# A helical minibinder against RimM

The target is the bacterial ribosome maturation factor RimM.

Target sequence: MSSLITIGRIIKPHGLTGELTVRPLTYSVERFNLLKKIYILKHNIPVEIHIEYFTPHGKNIIIKFTEFNDRDAVNTLKGLDLLIPAEESPPLEEGEYYFYQIIGLEVFTTDGSLIGRVTDIIETGSNDVYVVKKAGQKTGGSPSDRDISEYLIPAIEEVIREIDLKKNRIIIEPVEGLLE

Starting binder sequence: SKKYLFAILFVKIFEQKNPSRLFKILKRAKRELTEEKFREFLEESIEFAEEYPDEFEDSLEDIFEKYA

Predicted complex (target, then binder):
């Protein structure tokens, strides 16, 4: 097994029959249609489990694995990452990234100013929108209105100048109106 | 949510053949419309682009004029 990459995170049990609420960390929830098996780590050992079915649920998915059939069984999985080998990832088009590659990147303007860090991605059916939590805003930047603590950055060529995974950064062009 | 709608429409515009003309219309709408009318303009424009993608580029100015 070469390297394992995270494609989702188990949030909590769903219902009583072994379903789980999962936060997807990939480009699109429909990428899960290309997967039949996924790994979890038990005591740092990869354990292979198999997708029985999944269904979209807001920005999350509800997923059922064939190995787990009641709430008590899946409760031990809460908080675990869902992993696949990097070489078994579904192919991506040039310039496309998995969500896990984008979440957490620091975002800079072309003039070098740090504006924040990607915390979420909104899918639009074409290009995505990166949700960027403003630098220094966790506790003090928006005292009365938390929805202004974030920038919404369209992942389009005119805005995204560079994504550098080695330097953990995205450089954007601050188009008028985009940053306020 | 107005920021959300703005970002979505921005993406739709850049999928078109002549995005700079459409972006100028978007900037005019932001400048000239009341906040409530601008939100309605954004919602209708996004819905139109999703339903009629081939006609969106030619229709955005007409949509704006409805609210102006």
């Amino acid at each position: 097994m070469s390297s394992l990459i995270t494609i989702g995170r188990i949030i909590k049990p769903h219902g009583l029959t072994g379903e789980l609420t999962v936060r997807p960390l990939t480009y699109s929830v429909e990428r899960f249609n290309l997967l039949k098996k996924i790994y979890i780590l038990k005591h740092n050992i990869p354990v292979e489990i198999h997708i029985e079915y999944f269904t979209p649920h807001g920005k999350n998915i509800i997923i059922k694995f064939t190995e787990f059939n009641d709430r008590d069984a899946v409760n031990t999985l809460k908080g675990l990452d869902l992993l696949i080998p990097a070489e078994e990832s579904p192919p991506l088009e040039e310039g496309e990234y998995y969500f896990y590659q984008i979440i957490g990147l620091e975002v800079f303007t072309t003039d070098g100013s740090l504006i924040g860090r990607v915390t979420d991605i909104i899918e639009t059916g074409s290009n995505d929108v990166y949700v960027v939590k403003k630098a220094g805003q966790k506790t003090g930047g928006s005292p009365s209105d938390r929805d202004i603590s974030e920038y919404l950055i369209p992942a389009i060529e005119e805005v995204i100048r560079e994504i550098d995974l080695k330097k953990n950064r995205i450089i954007i062009e601050p188009v008028e109106g985009l940053l306020e | 949510s107005k920021k959300y709608l703005f970002a979505i429409l921005f993406v739709k515009i850049f999928e078109q053949k002549n995005p700079s003309r459409l972006f100028k219309i978007l900037k005019r709408a932001k400048r000239e419309l009341t906040e409530e009318k601008f939100r309605e303009f954004l919602e209708e424009s996004i819905e139109f682009a999703e339903e009629y993608p081939d006609e969106f580029e030619d229709s955005l100015e007409d949509i704006f004029e409805k609210y102006a």

All structures and effects on binding described here are predicted by computation, not observed in experiments.

## The binder's helices and the target's loops

The first variant, F23L+K27N, alters helix 2 of the starting binder, which has no reliable placement on the target and hence no contacts to assign. It outperforms the start by a wide margin in silico and becomes the parent sequence, the design on which further mutations are made. Binder L23 rests against target G177, while binder N27 hydrogen-bonds to the target's G177 backbone and to E180, against which it also packs. A compact amide plausibly suits a loop with exposed backbone groups, but this variant alone cannot divide the credit between the mutations.

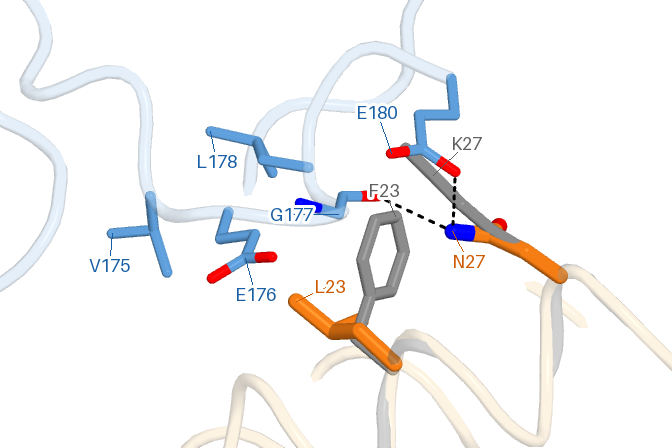
F23L+K27N, with the old binder laid onto the new pose, showing old side chains in gray, new ones in orange, and target V175, E176, G177, L178 and E180 in blue. Here and below, any dashes link polar atoms that lie close in one sampled model; the text follows the consensus of the predictions, so the two can differ.

K2I replaces a lysine at the start of binder helix 1 that has no lasting contact with the target. In silico, the variant performs about as well as the parent sequence and is not retained. The isoleucine finds no steady partner either, so its hydrophobic surface probably goes unused.

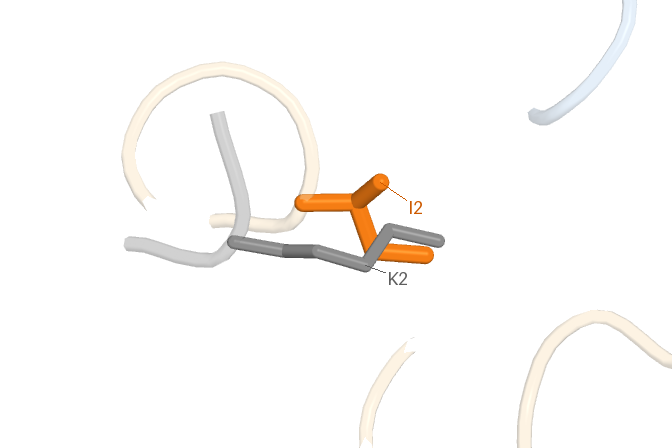
K2I on the binder, with no target residue near enough to be drawn.

L23E puts a carboxylate in place of the binder leucine that lies against target G177. This variant severely underperforms the parent sequence in silico. The binder can no longer be placed with confidence. A likely reason is that close packing against the loop would strip water from the glutamate without offering a compensating charge.

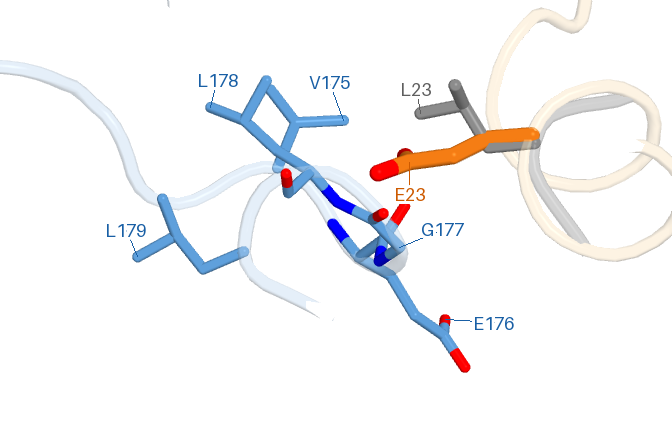
L23E laid onto the parent's pose, beside target V175, E176, G177, L178 and L179.

V11N exchanges the helix 1 valine that touches target N127 for a polar residue of similar size. The result falls far below the parent sequence in silico, and no dependable binding arrangement remains. Although the target partner is itself an asparagine, the site appears to prefer nonpolar packing. Asparagine is also a poor helix former, which may add to the cost.

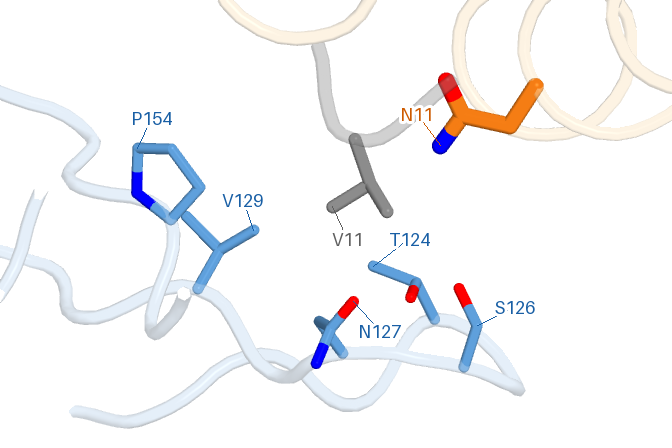
V11N laid onto the parent's pose, near target T124, S126, N127, V129 and P154.

N27K restores the starting lysine, removing the amide that hydrogen-bonds to the target's G177 backbone and E180. In silico it underperforms heavily, and the complex again lacks a well-defined pose. Since binder L23 is still present, F23L is not sufficient by itself, and N27 matters in its own right. Lysine might seem a natural partner for target E180, but the shorter asparagine, able both to donate and to accept hydrogen bonds, probably fits the loop's geometry better.

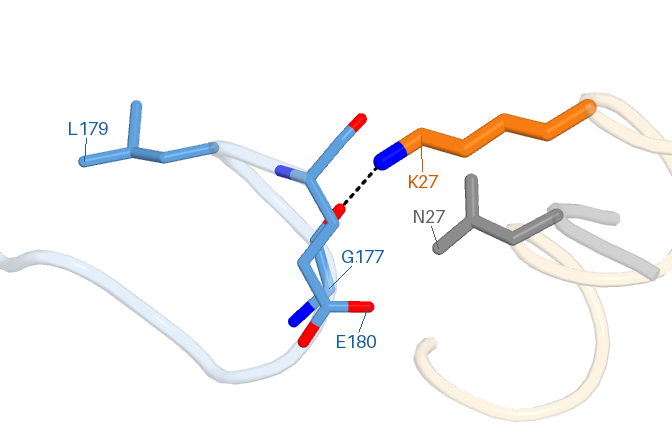
N27K beside target G177, L179 and E180.

## Helix 1 along the target's strands

Y4E substitutes glutamate for the binder tyrosine that leans on target I122. The variant roughly matches the parent sequence in silico, and the tyrosine stays. The glutamate only grazes I122, which suggests that the aromatic contact is dispensable and that this position is exposed enough to tolerate a charge.

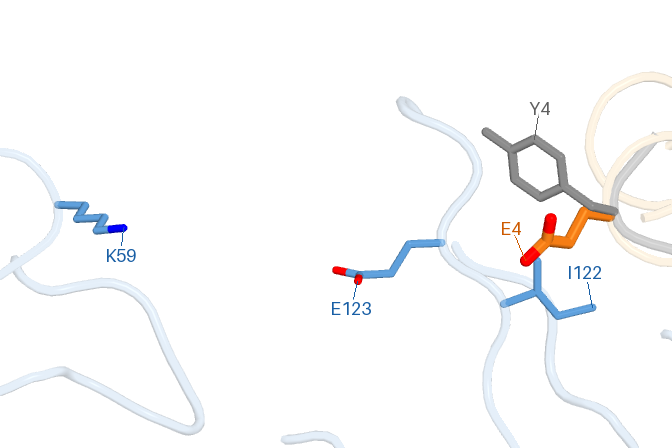
Y4E with target K59, I122 and E123.

K3Y changes a binder lysine that lies across target I122 and L152 and forms a salt bridge with target E150. There is little difference in silico, so the parent sequence stands. The tyrosine hydrogen-bonds to E150 and packs against E150 and L152, while binder S1 takes over from Y4 in touching target I122. Lysine and tyrosine both have a nonpolar body and a polar tip, which may explain why either serves.

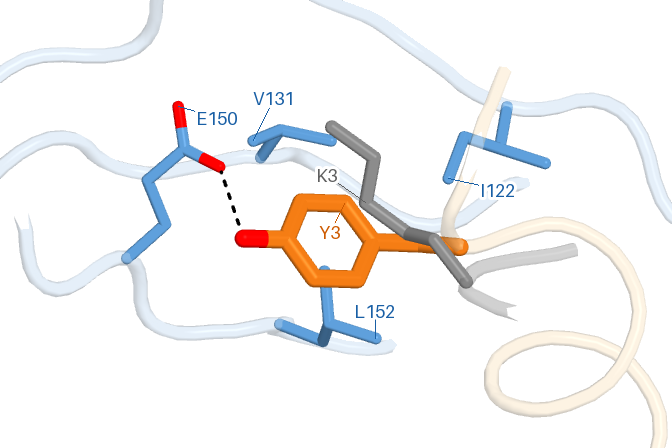
K3Y among target I122, V131, E150 and L152.

V11I+N27K enlarges the binder valine next to target N127 and replaces the asparagine that bonds to target G177 and E180. The pair underperforms the parent sequence in silico. Binder I11 reaches target P154 as well as N127, binder K27 lies against target E176, and the pose shifts. Binder K3 gives up target I122 and the E150 salt bridge, bonding instead to the target backbone at D147 and E150 and approaching the like charge of target K134. Binder F6 loses target L152. The setback is smaller than with N27K alone, so isoleucine may partly compensate, although V11I is not tested separately.

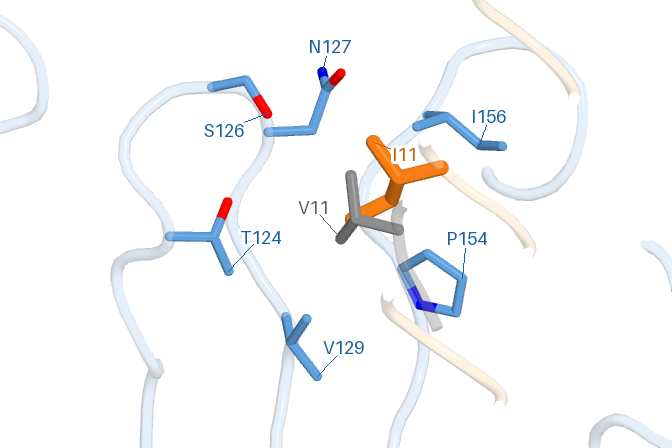
The V11I mutation of the pair, with target T124, S126, N127, V129, P154 and I156.

F6E turns the binder phenylalanine resting on target L152 into an acidic residue. In silico the variant is on a par with the parent sequence, which remains in place. The glutamate still packs against L152, presumably through its methylene groups. On helix 2, binder S20 now touches target E176 and hydrogen-bonds to its backbone, and binder L23 reaches target L178. An aromatic ring seems unnecessary at position 6.

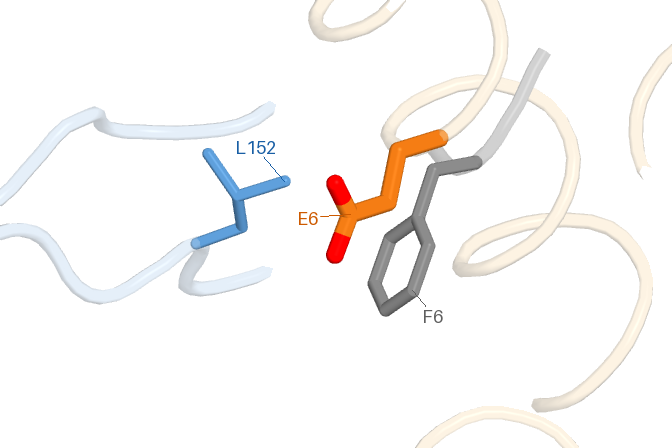
F6E next to target L152.

E15T shortens a helix 1 glutamate that only brushes target S126. The mutation is essentially neutral in silico and is not carried forward. Threonine makes no persistent contact with the target, consistent with a position on the fringe of the interface.

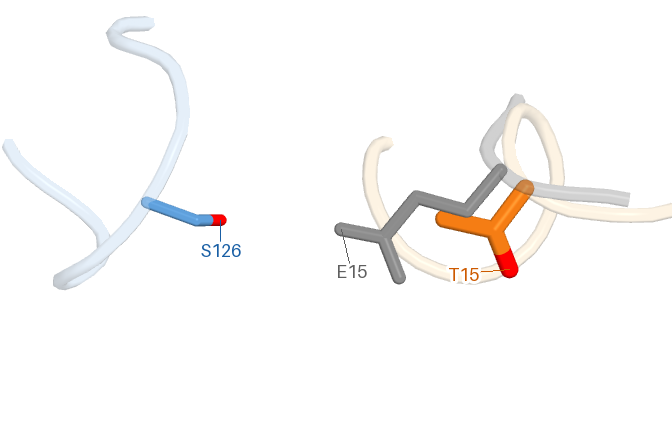
E15T near target S126.

F6M replaces the binder's ring on target L152 with a flexible, nonpolar chain. This variant outperforms the parent sequence in silico and takes its place. The methionine itself scarcely meets L152, but binder S20 gains packing and a backbone hydrogen bond with target E176, and binder L23 gains target L178. A slimmer side chain may let helix 2 settle against the loop. However, F6E produces the same helix 2 contacts without a benefit, so they do not fully explain the improvement.

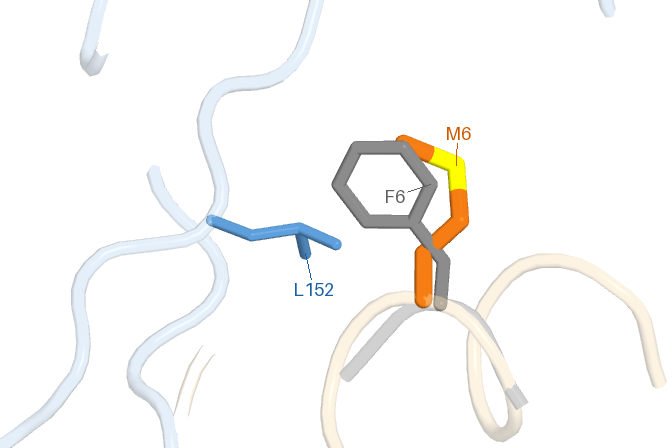
F6M next to target L152.

## The flanks of the interface

Y4K+K66E, made on the parent sequence that now carries M6, changes the binder tyrosine on target I122 and a helix 4 lysine with no regular target contact. Performance in silico is about level, and neither mutation is kept. Binder K4 preserves the packing against I122, and binder E66 has no steady partner on the target. Together with Y4E, this suggests that position 4 accepts either charge.

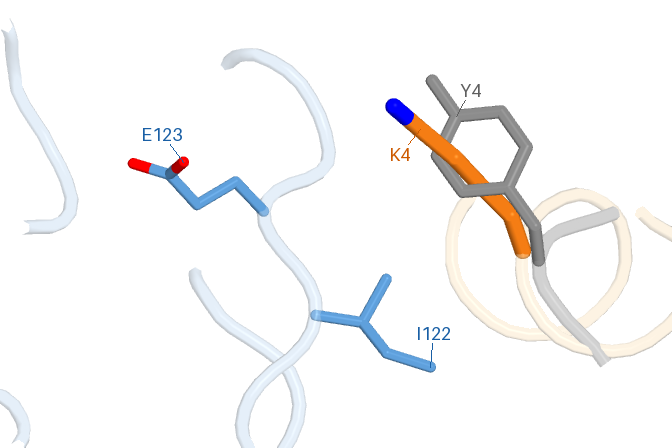
The Y4K mutation of the pair, with target I122 and E123.

K2I is tried again in the current parent sequence, where binder K2 sits near the positive charge of target R146. The variant neither outperforms nor underperforms appreciably in silico, so the lysine remains. Isoleucine removes the pairing of like charges but makes no stable contact. Any repulsion is probably weak, as expected between mobile side chains surrounded by water.

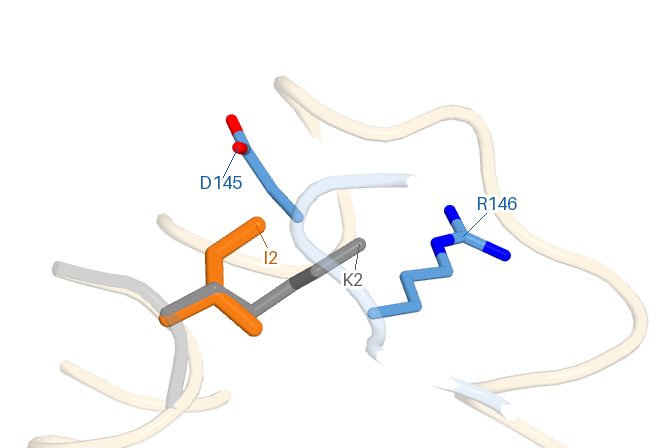
K2I near target D145 and R146.

L23S places a small hydroxyl side chain where the binder leucine packs against target G177 and L178. In silico, the variant underperforms by a large margin. Serine keeps the G177 contact and hydrogen-bonds to the backbone of target E176, but it loses L178. Binder S20 forfeits its own bond to that backbone and binder F14 leaves target E158, although binder M6 now packs against target L152. Taken with L23E, the result points to a need for nonpolar bulk here that a new hydrogen bond does not meet.

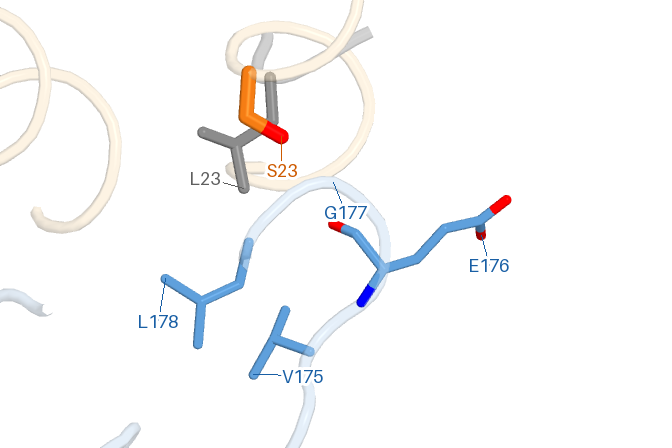
L23S beside target V175, E176, G177 and L178.

## The middle of helix 1

K3L+V11Q replaces both the binder lysine that engages target I122, L152 and E150 and the valine that now contacts target T124 and N127. The combination greatly underperforms the parent sequence in silico. Binder L3 cannot form the salt bridge and only skims the lysine's former partners. Binder Q11 hydrogen-bonds to target T124 and S126 and packs against T124, but loses N127. Either mutation could be responsible, though the outcome agrees with V11N in suggesting that a polar amide is ill suited to position 11.

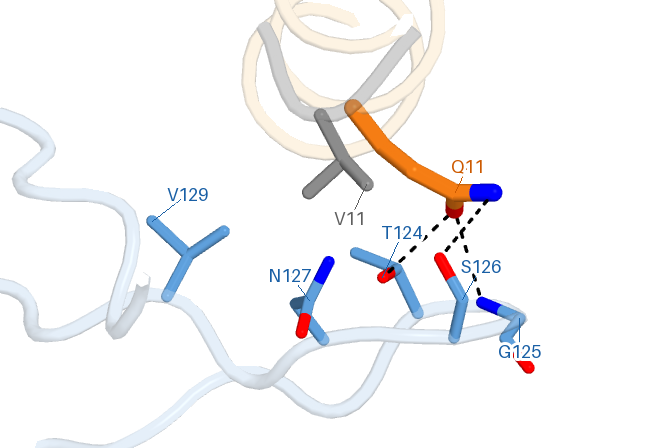
The V11Q mutation of the pair, with target T124, G125, S126, N127 and V129.

V11L lengthens the binder side chain that lies against target T124 and N127 while keeping it aliphatic. The variant and the parent sequence are comparable in silico, and valine is retained. Leucine holds both contacts and adds target V129. The site apparently has room for a larger nonpolar residue, but the added contact brings no evident advantage.

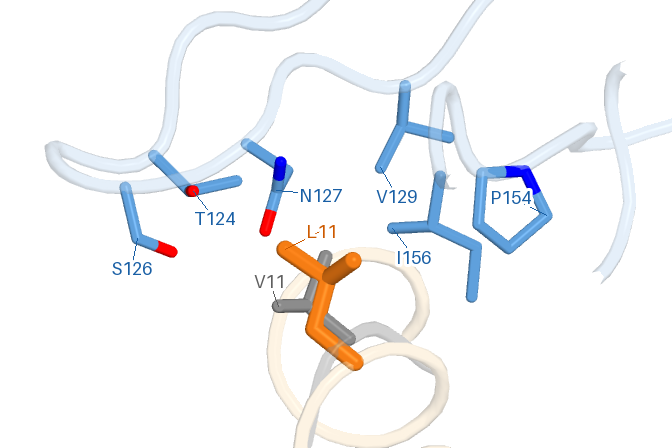
V11L among target T124, S126, N127, V129, P154 and I156.

Y4P+F10D alters the binder tyrosine on target I122 and the phenylalanine that covers target L152, P154 and L178. In silico, this pair underperforms drastically. Binder P4 has no consistent target contact, and binder D10 hardly reaches L152 and P154. A charge facing this hydrophobic patch is probably costly, and proline may disturb the first turn of the helix. The tolerance of position 4 for other residues casts suspicion on F10D, but proline is a special case and the two effects are not separated.

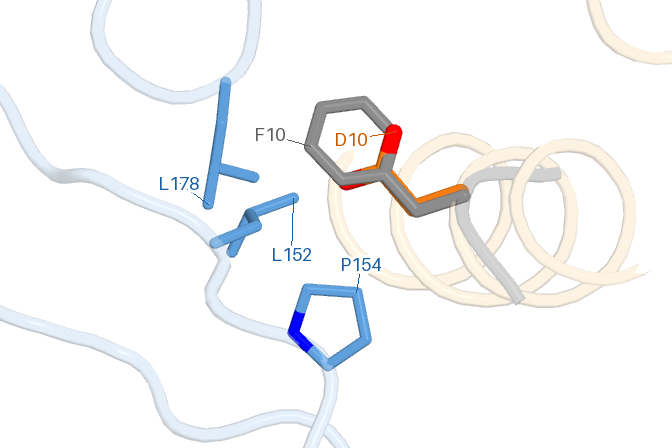
The F10D mutation of the pair, with target L152, P154 and L178.

F10I trades the same ring over target L152, P154 and L178 for a smaller, branched hydrocarbon. The variant outperforms the parent sequence in silico and is adopted. Binder I10 keeps L152 and P154 but lets go of L178, while binder M6 now packs against target L152. Isoleucine plausibly keeps the patch covered while allowing the methionine, one helical turn away, to move closer.

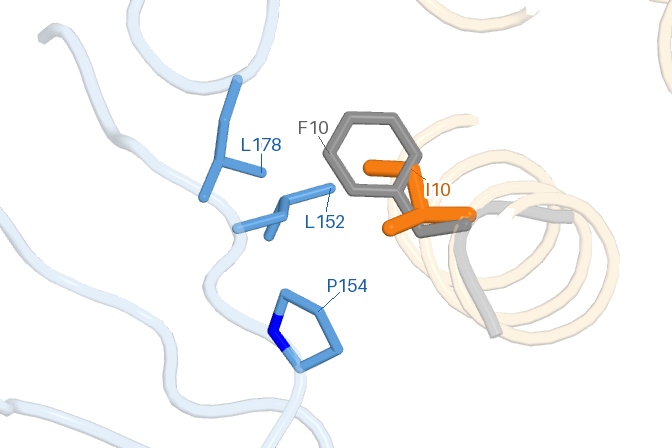
F10I with target L152, P154 and L178.

## The interface as a whole

The best design of the series carries F6M+F10I+F23L+K27N. It far outperforms the starting binder in silico, and its interface is predicted with confidence.

Final binder sequence: SKKYLMAILIVKIFEQKNPSRLLKILNRAKRELTEEKFREFLEESIEFAEEYPDEFEDSLEDIFEKYA

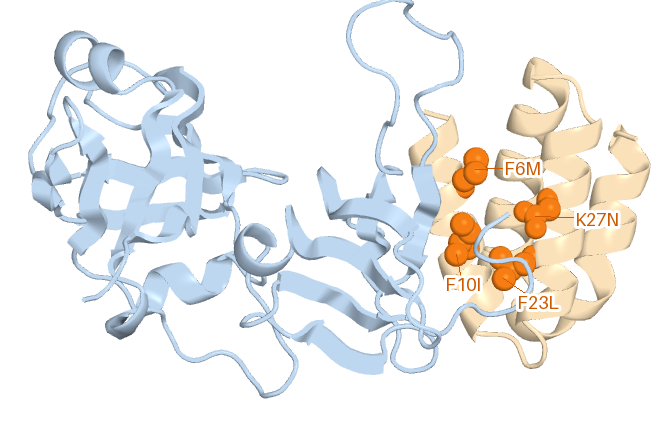
The whole final complex, with the target in pale blue, the binder in pale orange and the side chains that differ from the start as orange spheres.

The predictions favor a binder that lays a largely nonpolar face of helix 1 across the strands and neighboring loops of RimM. Binder M6 and I10 cover target L152, with I10 extending to P154, and each is preferred to phenylalanine. Binder position 11 suits valine or leucine beside target N127. Binder A7 meets target I122 and V129, binder I8 meets target T124, and binder F14 spans target P154, I156, E158, V159, V175 and L178, although these binder positions are never varied. Near target E150, binder position 3 accommodates lysine or tyrosine, each combining packing with a polar interaction.

On helix 2, the predictions favor leucine at position 23 against target G177 and L178, and asparagine at position 27 to hydrogen-bond with the target's G177 backbone and E180. Binder S20 and K24 also engage target E176, through a backbone hydrogen bond and a salt bridge respectively. Binder positions 2, 4, 15 and 66 appear permissive, with proline at 4 a possible exception. For predicted binding, the choices to avoid are lysine at 27, a charged or small polar residue at 23, a polar amide at 11 and, probably, an acidic residue at 10.